Mutations in a nanobody against a Helicobacter MORN repeat variant

The target was a MORN repeat variant from Helicobacter.

Target sequence: MGKITFKNSDEKGYEAIMKGYYESGKLKTEMTVKNDCLDGIAKEYYESGKLKMEGSYKDCGRDGVMKIYYESGNVKNELTASEDGQYDDKFYTEDGNLLGVVRYNGKAIESVKCAKKKLNDKEAKEIREKFIQLKLRQQDDEHDFIKKHCK

Starting nanobody, numbered sequentially along the chain: QVQLQESGGGLVQAGGSLRLSCAASGNIFRIYYSGWYRQAPGKEREFVAGILGDGSLFYADSVKGRFTISRDNAKNTVYLQMNSLKPEDTAVYYCAVLAEDLGGDLKTKMYWGQGTQVTVSS

Computed backbone of the complex, before any changes:
């Protein structure tokens, strides 16, 4: 059973506090939207109670490091925000091996690089374009994509 | 820019059904959450149903078992099937989508539709 609460302040903006729960009653997700912006700490949990995702947002943008975890507790993705709208999304195996890195640059996906496989310019361009299409189609299998193309 | 368009509202007799649609247009990079909210005159906007990017579904207690949220990712459209409608379901229904804009600053924003009126007569 999920619960999402909404607070509204029509003329001066609003704050929506969103908490979702598993059918067991355990917390699944929490985040805050303030004046249309994701703001503050966002967290997601496995039903076991282990942390699945944690990130911080300011002014709709990622602020600092965001981490996604396997249920084992090992890092699955590490997103590090850096200079002026750039960030890297690092993809790991459950054993801790880097698979690849997707770099974002303010506008869009700048590059996709594999950790143990050197891509020529044509391959890199093709993989980047396919990854963009994956995201545009709302297909939530980015990790499987990187694993497939970077193995 | 991302824009949301609701449709499917209208006047219906108690016990009837309506299907709301919310089509998202623009360069949507990723949808993290889609939801339906409603606001009756003189009341605060309240949550009705939601769907997370991973497919997890959430319902307000007042609509559970009667309403079904679903989505079509190929069309960037979220639906609300409303069955067994009651006069107390009368409200303006708003869709909301939490998403990243592919052509923007990679910011994560909540986008809102303009609302569609649902009126359930006794």
């Amino acid at each position: 059973m999920g619960k999402i609460t909404f607070k509204n302040s029509d003329e001066k903006g609003y704050e929506a506090i969103m908490k979702g729960y598993y059918e067991s009653g355990k917390l699944k997700t929490e985040m805050t939207v303030k004046n249309d912006c994701l703001d503050g700490i966002a967290k997601e949990y496995y039903e076991s109670g282990k942390l699945k995702m944690e990130g911080s947002y300011k002014d709709c943008g990622r602020d600092g490091v965001m981490k996604i975890y396997y249920e084992s507790g090992n890092v699955k993705n590490e997103l590090t925000a850096s200079e002026d709208g750039q960030y890297d999304d690092k993809f790991y195996t459950e054993d801790g091996n880097l698979l690849g890195v997707v770099r974002y640059n303010g506008k869009a996906i700048e590059s996709v690089k594999c950790a143990k496989k050197k891509l020529n310019d044509k391959e890199a361009k093709e993989i980047r374009e396919k990854f963009i299409q994956l995201k545009l189609r709302q297909q939530d299998d980015e990790h499987d994509f990187i694993k497939k193309h970077c193995k | 820019q991302v824009q949301l368009q609701e449709s499917g509202g209208g006047l219906v007799q108690a016990g009837g059904s309506l299907r709301l649609s919310c089509a998202a247009s623009g360069n949507i990079f990723r949808i993290y959450y889609s939801g339906w909210y409603r606001q009756a005159p003189g009341k605060e906007r309240e949550f009705v149903a939601g769907i997370l990017g991973d497919g997890s579904l959430f319902y307000a207690d007042s609509v559970k078992g009667r309403f079904t949220i679903s989505r079509d990712n190929a069309k960037n459209t979220v639906y609300l099937q409303m069955n067994s409608l009651k006069p107390e379901d009368t409200a303006v229904y708003y869709c909301a989508v939490l998403a990243e804009d592919l052509g923007g600053d990679l910011k994560t924003k909540m986008y809102w539709g303009q609302g569609t009126q649902v009126t359930v007569s006794s």

All structures and binding effects here were computed, and none was measured.

Round 1. Serine 56 in the binder's CDR2, which hydrogen-bonded to target Lys28, was mutated to threonine. Predicted affinity went up, and the variant became the incumbent. Thr56 gave up that bond and rested against target Met1 and Gly20, while binder Asp54 drew against Lys28. The added methyl group probably suited this patch of strand, although contacts also shifted as far away as CDR1.

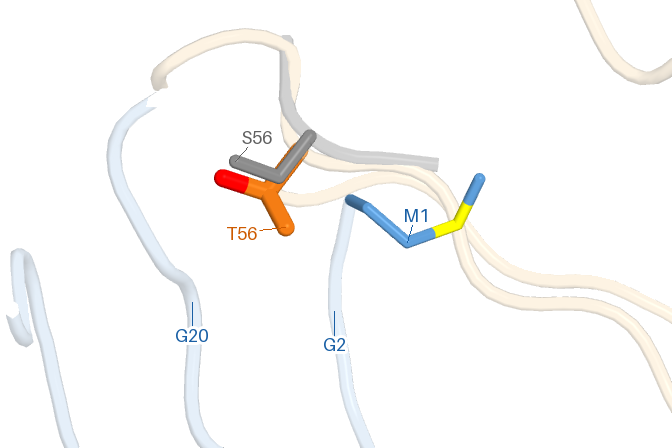
Serine 56 to threonine near target Met1, Gly2 and Gly20, with the old binder laid onto the new pose, the old side chain gray, the new one orange and target residues blue. In every panel, a dashed line is a polar contact in that particular model; a bond that most other predictions lack is treated as absent in the text.

Round 2. Asparagine 27 in CDR1, which only grazed Leu136 on a target helix, was changed to valine. With valine engineered in, the target was predicted to find the binder a looser partner, so Asn27 stayed. Val27 settled against Leu136, but binder Phe29 lost its own contact there, and binder Asn76 lost a hydrogen bond to target Gln138. The new hydrophobic contact may have cost more than it supplied.

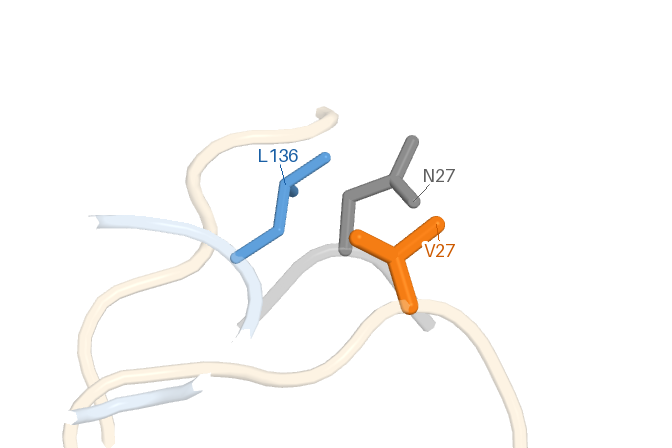
Asparagine 27 to valine, with target Leu136.

Round 3. Isoleucine 28 in CDR1 was mutated to glutamine. The isoleucine lay against target Gln138 and hydrogen-bonded to it through the backbone. The mutation weakened the modelled interaction and was dropped. Gln28 moved over to target Leu136, and binder Phe29 came away from target Lys135 and Leu136. A branched hydrophobic residue here may help position Phe29 against the helix.

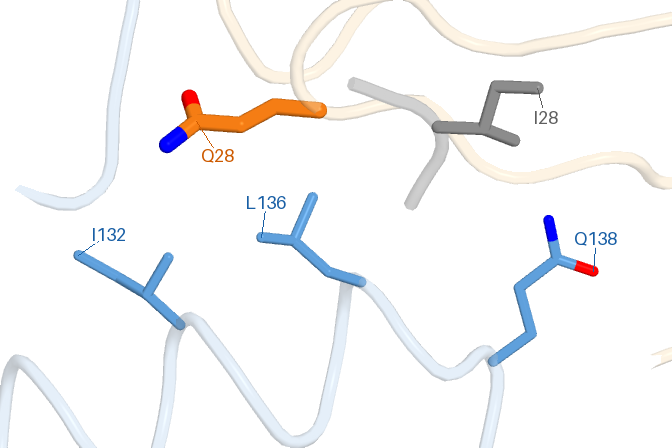
Isoleucine 28 to glutamine, with target Ile132, Leu136 and Gln138.

Round 4. Tyrosine 33 to lysine in CDR1 was combined with threonine 108 to tyrosine and lysine 109 to valine in CDR3. Tyr33 had touched target Met18, and Lys109 target Cys60. Thr108 had leaned on target Leu38 and formed backbone hydrogen bonds with Leu38 and Cys60. The set was a large predicted loss for binding and was discarded. The complex could not be modelled with confidence, so there were no new contacts to interpret and no single mutation could be blamed.

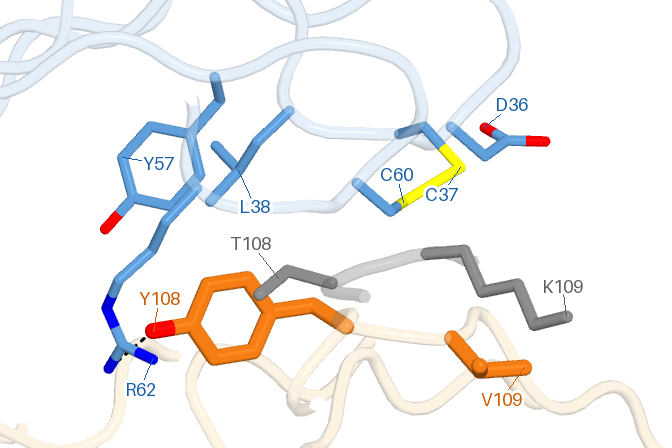
Threonine 108 to tyrosine and lysine 109 to valine, with target Asp36, Cys37, Leu38, Tyr57, Cys60 and Arg62.

Round 5. Leucine 106 in CDR3 was changed to isoleucine. The leucine contacted target Tyr104 and Gly106, sharing a backbone hydrogen bond with the latter. In the modelled complex this was a strongly affinity-reducing change, and the incumbent stood. Ile106 sat against the target loop at Gly106 and Lys107, without the Tyr104 contact or the hydrogen bond. Both side chains are hydrophobic and equal in size, so shape probably mattered, with isoleucine branching closer to the backbone.

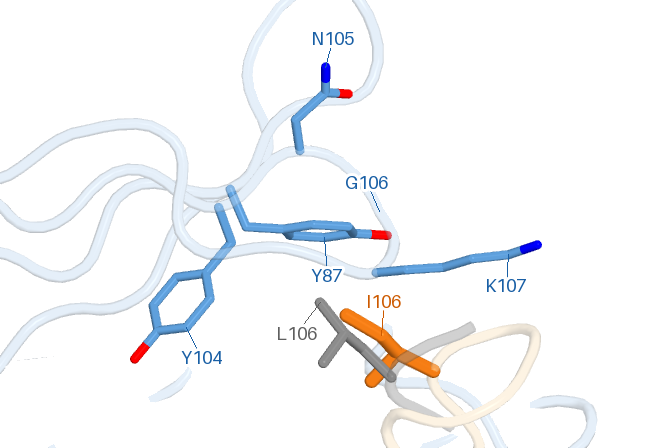
Leucine 106 to isoleucine, with target Tyr87, Tyr104, Asn105, Gly106 and Lys107.

Round 6. Tyrosine 32 in CDR1, which hydrogen-bonded to target Arg62, was mutated to leucine. Computed affinity rose, and Leu32 was carried forward. It met target Met31, which binder Leu52 no longer touched, and binder Gly103 gained a backbone hydrogen bond with target Lys107. A compact nonpolar residue may have fitted beside the methionine and let CDR3 settle, even though binder Arg30 now lay near the like-charged Arg62.

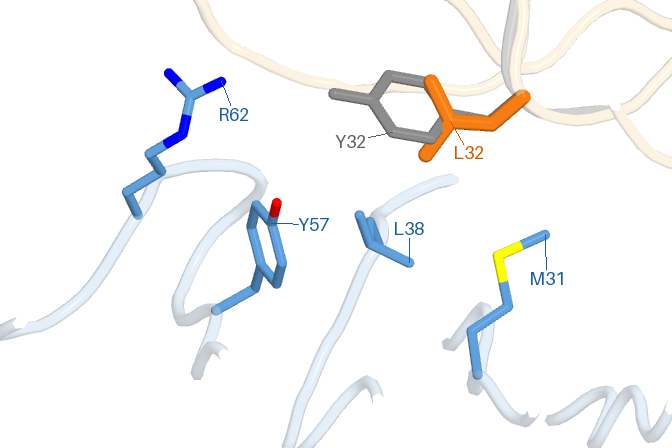
Tyrosine 32 to leucine, with target Met31, Leu38, Tyr57 and Arg62.

Round 7. Tyrosine 33, which lay against target Met18, was changed on its own to isoleucine. The target was expected to find this binder a much looser partner, and the tyrosine was retained. Ile33 hardly reached Met18, and several CDR2 contacts with the target's strands slipped. The aromatic ring probably offered a reach and a flat surface that the smaller side chain could not reproduce.

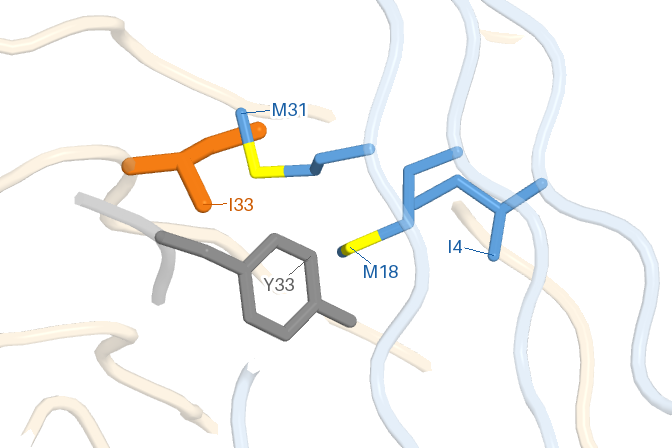
Tyrosine 33 to isoleucine, with target Ile4, Met18 and Met31.

Round 8. Isoleucine 31 in CDR1, which only brushed target Gln138, was mutated to leucine. This left the predicted interaction essentially alone, and the incumbent was kept. Leu31 made a backbone hydrogen bond to Gln138, while binder Met110 lost contact with target Val33. The position seemed peripheral enough to accept either isomer.

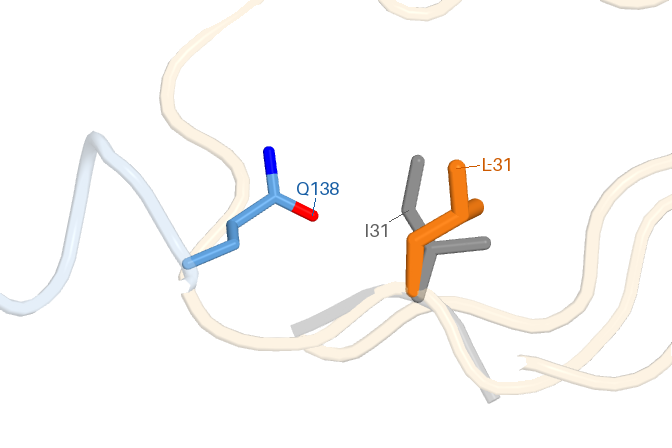
Isoleucine 31 to leucine, with target Gln138.

Round 9. Leucine 106, which in the incumbent nestled against target Tyr87, Tyr104 and Gly106, was changed to glutamate. The result was a heavy loss for computed binding, so the leucine remained. Glu106 left both tyrosines and only skimmed target Cys60 and Gly106, while binder Phe29 lost target Ile109 and Lys135. A carboxylate is costly to bury and was probably ill suited to this aromatic site.

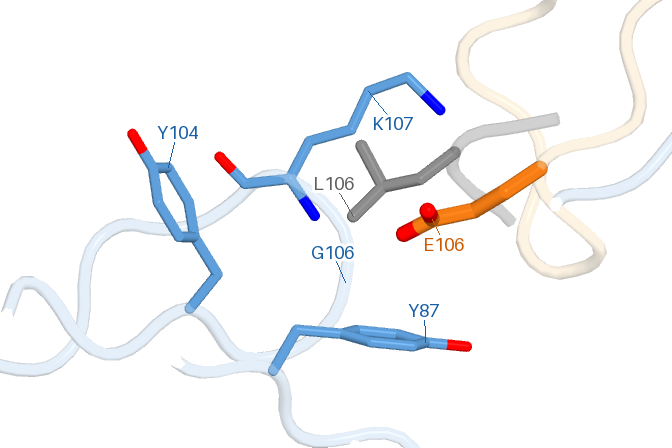
Leucine 106 to glutamate, with target Tyr87, Tyr104, Gly106 and Lys107.

Round 10. Tyrosine 33 to leucine, aspartate 54 to glutamine and glycine 103 to glutamate were made together, one in each CDR. Tyr33 had touched target Met18, Asp54 had formed a salt bridge with target Lys28, and Gly103 had a backbone hydrogen bond with target Lys107. The variant was predicted to be sharply affinity-reducing and was set aside. Leu33 still contacted Met18, Gln54 replaced the salt bridge with a neutral hydrogen bond, and Glu103 lost the backbone bond. Losing the ring, the charge or glycine's flexibility could each have contributed.

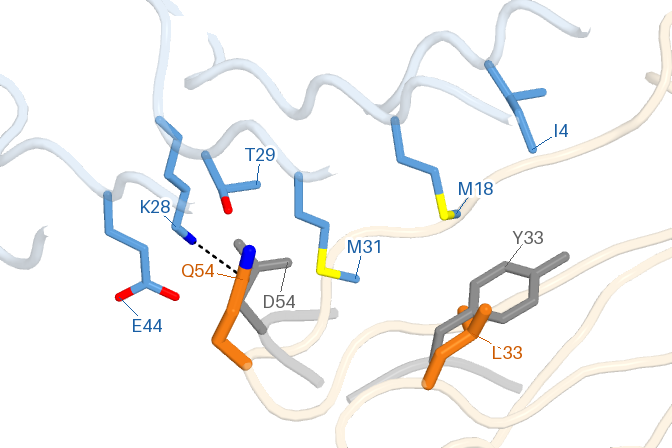
Aspartate 54 to glutamine and tyrosine 33 to leucine, with target Ile4, Met18, Lys28, Thr29, Met31 and Glu44.

Round 11. Isoleucine 31 to leucine was combined with aspartate 105 to glycine and threonine 108 to phenylalanine, both in CDR3. Ile31 had grazed target Gln138, Asp105 had rested on target Lys107, and Thr108 had touched target Leu38 while bonding to the backbone of Leu38 and Cys60. Predicted affinity went up, and all three entered the incumbent. Leu31 and Gly105 made only glancing contacts. Phe108 kept the backbone bonds and extended its contacts to target Tyr57 and Arg62, and binder framework residue Glu44 gained a hydrogen bond to target Asn8. The ring's wider coverage was a plausible contributor, but it was never tested alone, and the similar tyrosine had been part of the losing set in round 4.

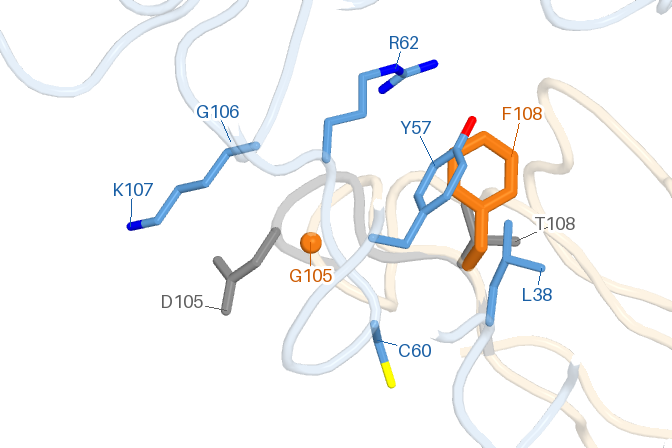
Threonine 108 to phenylalanine and aspartate 105 to glycine, with target Leu38, Tyr57, Cys60, Arg62, Gly106 and Lys107.

Round 12. Phenylalanine 58 in CDR2, which covered target Gly2, Lys3, Ile4 and Met18, was mutated to glutamate. With glutamate engineered in, the binder was a far looser partner in the model, and Phe58 stayed. Glu58 remained beside Gly2 and Lys3 but lost Ile4 and Met18, and the framework contacts with target Asn8 disappeared. Despite the nearby lysine, this site appeared to need a hydrophobic cover.

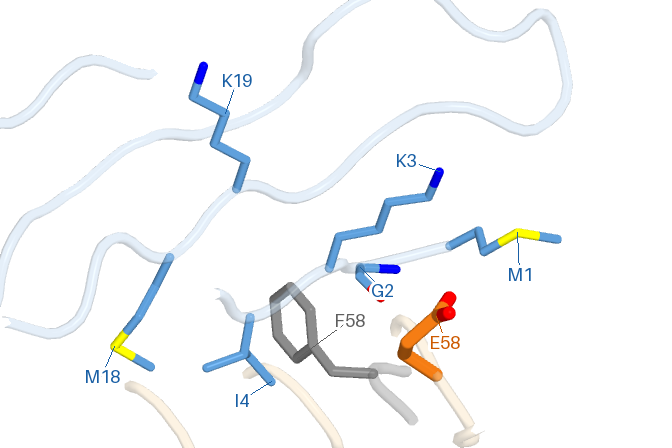
Phenylalanine 58 to glutamate, with target Met1, Gly2, Lys3, Ile4, Met18 and Lys19.

Round 13. Leucine 98 in CDR3, which sat against target Val33 and Leu38, was changed to glycine. This greatly weakened the predicted interaction and was not kept. Gly98 made no lasting contact with the target, and binder Tyr37 came off target Phe6. Removing the side chain probably left a hydrophobic gap and may also have loosened the base of the loop.

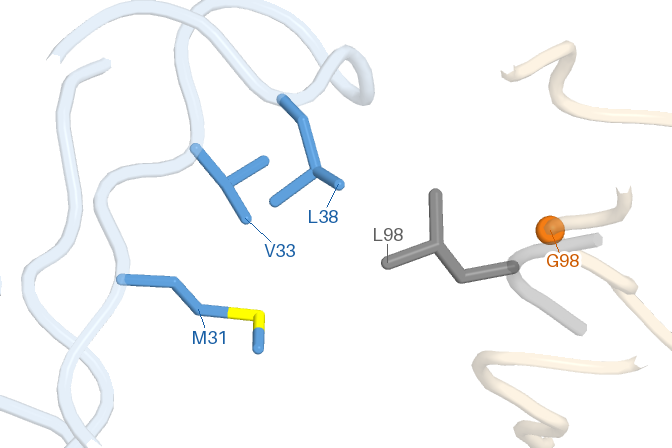
Leucine 98 to glycine, with target Met31, Val33 and Leu38.

Round 14. Isoleucine 28 to aspartate, leucine 106 to phenylalanine and phenylalanine 108 back to threonine were combined. On the target, Ile28 had touched Gln138, Leu106 had touched Tyr104 and Ala108, and Phe108 had covered Leu38, Tyr57 and Arg62. The combination was a major loss for modelled binding, and the incumbent held. Asp28 only brushed target Lys107, Phe106 shifted to target Arg62, Leu79 and Tyr87, and Thr108 kept its backbone bonds but lost Tyr57 and Arg62. Binder Phe29 also lost target Ile109 and Lys135. Both CDR1 and CDR3 seemed disturbed, but the blame could not be divided.

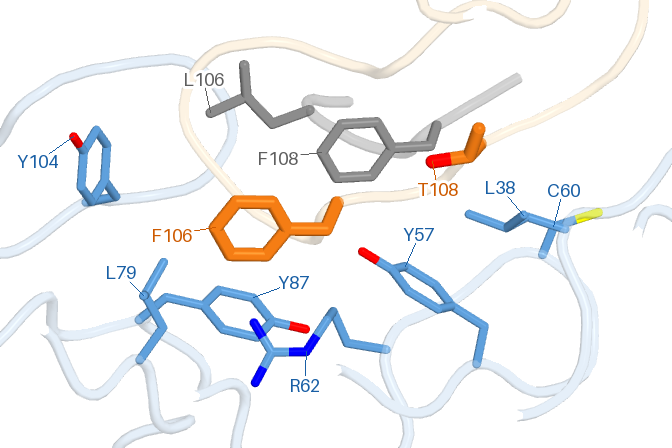
Phenylalanine 108 to threonine and leucine 106 to phenylalanine, with target Leu38, Tyr57, Cys60, Arg62, Leu79, Tyr87 and Tyr104.

Round 15. Aspartate 54 in CDR2, which lay against target Lys28 and formed a salt bridge with it, was mutated to serine. For the complex this was computed to be an affinity-reducing change, and Asp54 was kept. Ser54 still touched Lys28 but could not pair with its charge, and the framework contacts with target Asn8 were lost. Together with the glutamine in round 10, this suggested that the negative charge mattered.

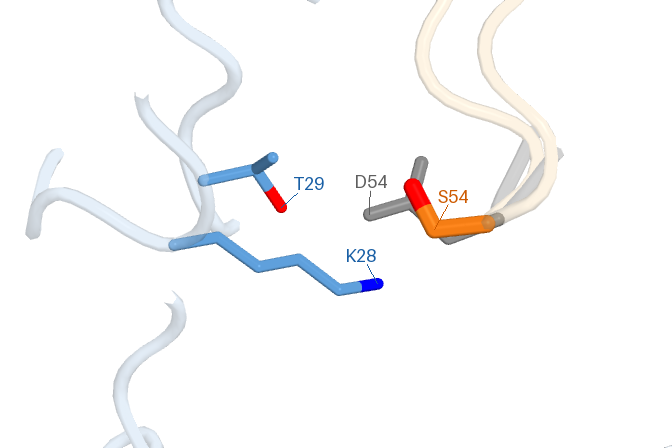
Aspartate 54 to serine, with target Lys28 and Thr29.

The best design was the incumbent from round 11, carrying Leu31, Leu32, Thr56, Gly105 and Phe108. Its predicted binding was far better than that of the starting nanobody, and its interface was modelled with confidence.

Final sequence: QVQLQESGGGLVQAGGSLRLSCAASGNIFRLLYSGWYRQAPGKEREFVAGILGDGTLFYADSVKGRFTISRDNAKNTVYLQMNSLKPEDTAVYYCAVLAEDLGGGLKFKMYWGQGTQVTVSS

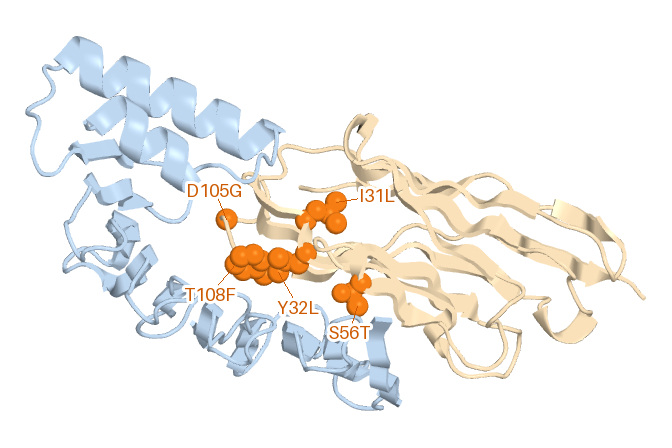
The whole final complex, with the target pale blue, the binder pale orange and side chains that differ from the start shown as orange spheres.

The predictions favored a binder that covered the target's strands with hydrophobic side chains: aromatic rings at 33 and 58 over Met18 and Ile4, and leucine at 98 against Val33 and Leu38. They favored leucine specifically at 106, beside target Tyr104, and aspartate at 54, opposite target Lys28. In CDR1, Asn27 and Ile28 were preferred, probably because they kept Phe29 against the target helix. Threonine at 56 and leucine at 32 each improved predicted binding, although Leu32 no longer contacted target Met31 in the final model. Phenylalanine at 108 fitted against target Leu38, Tyr57 and Arg62, with support only from combined mutations.

Several interface contacts were never tested directly but looked worth preserving: binder Tyr37 and Phe47 on target Phe6, the salt bridge from binder Glu100 to target Arg62, and the hydrogen bonds from binder Met110 and Trp112 to target Asp36. The predictions argued against acidic residues at 58 or 106, polar ones at 28, smaller ones at 33 or 98, neutral ones at 54, and even the modest reshaping of Leu106 to isoleucine.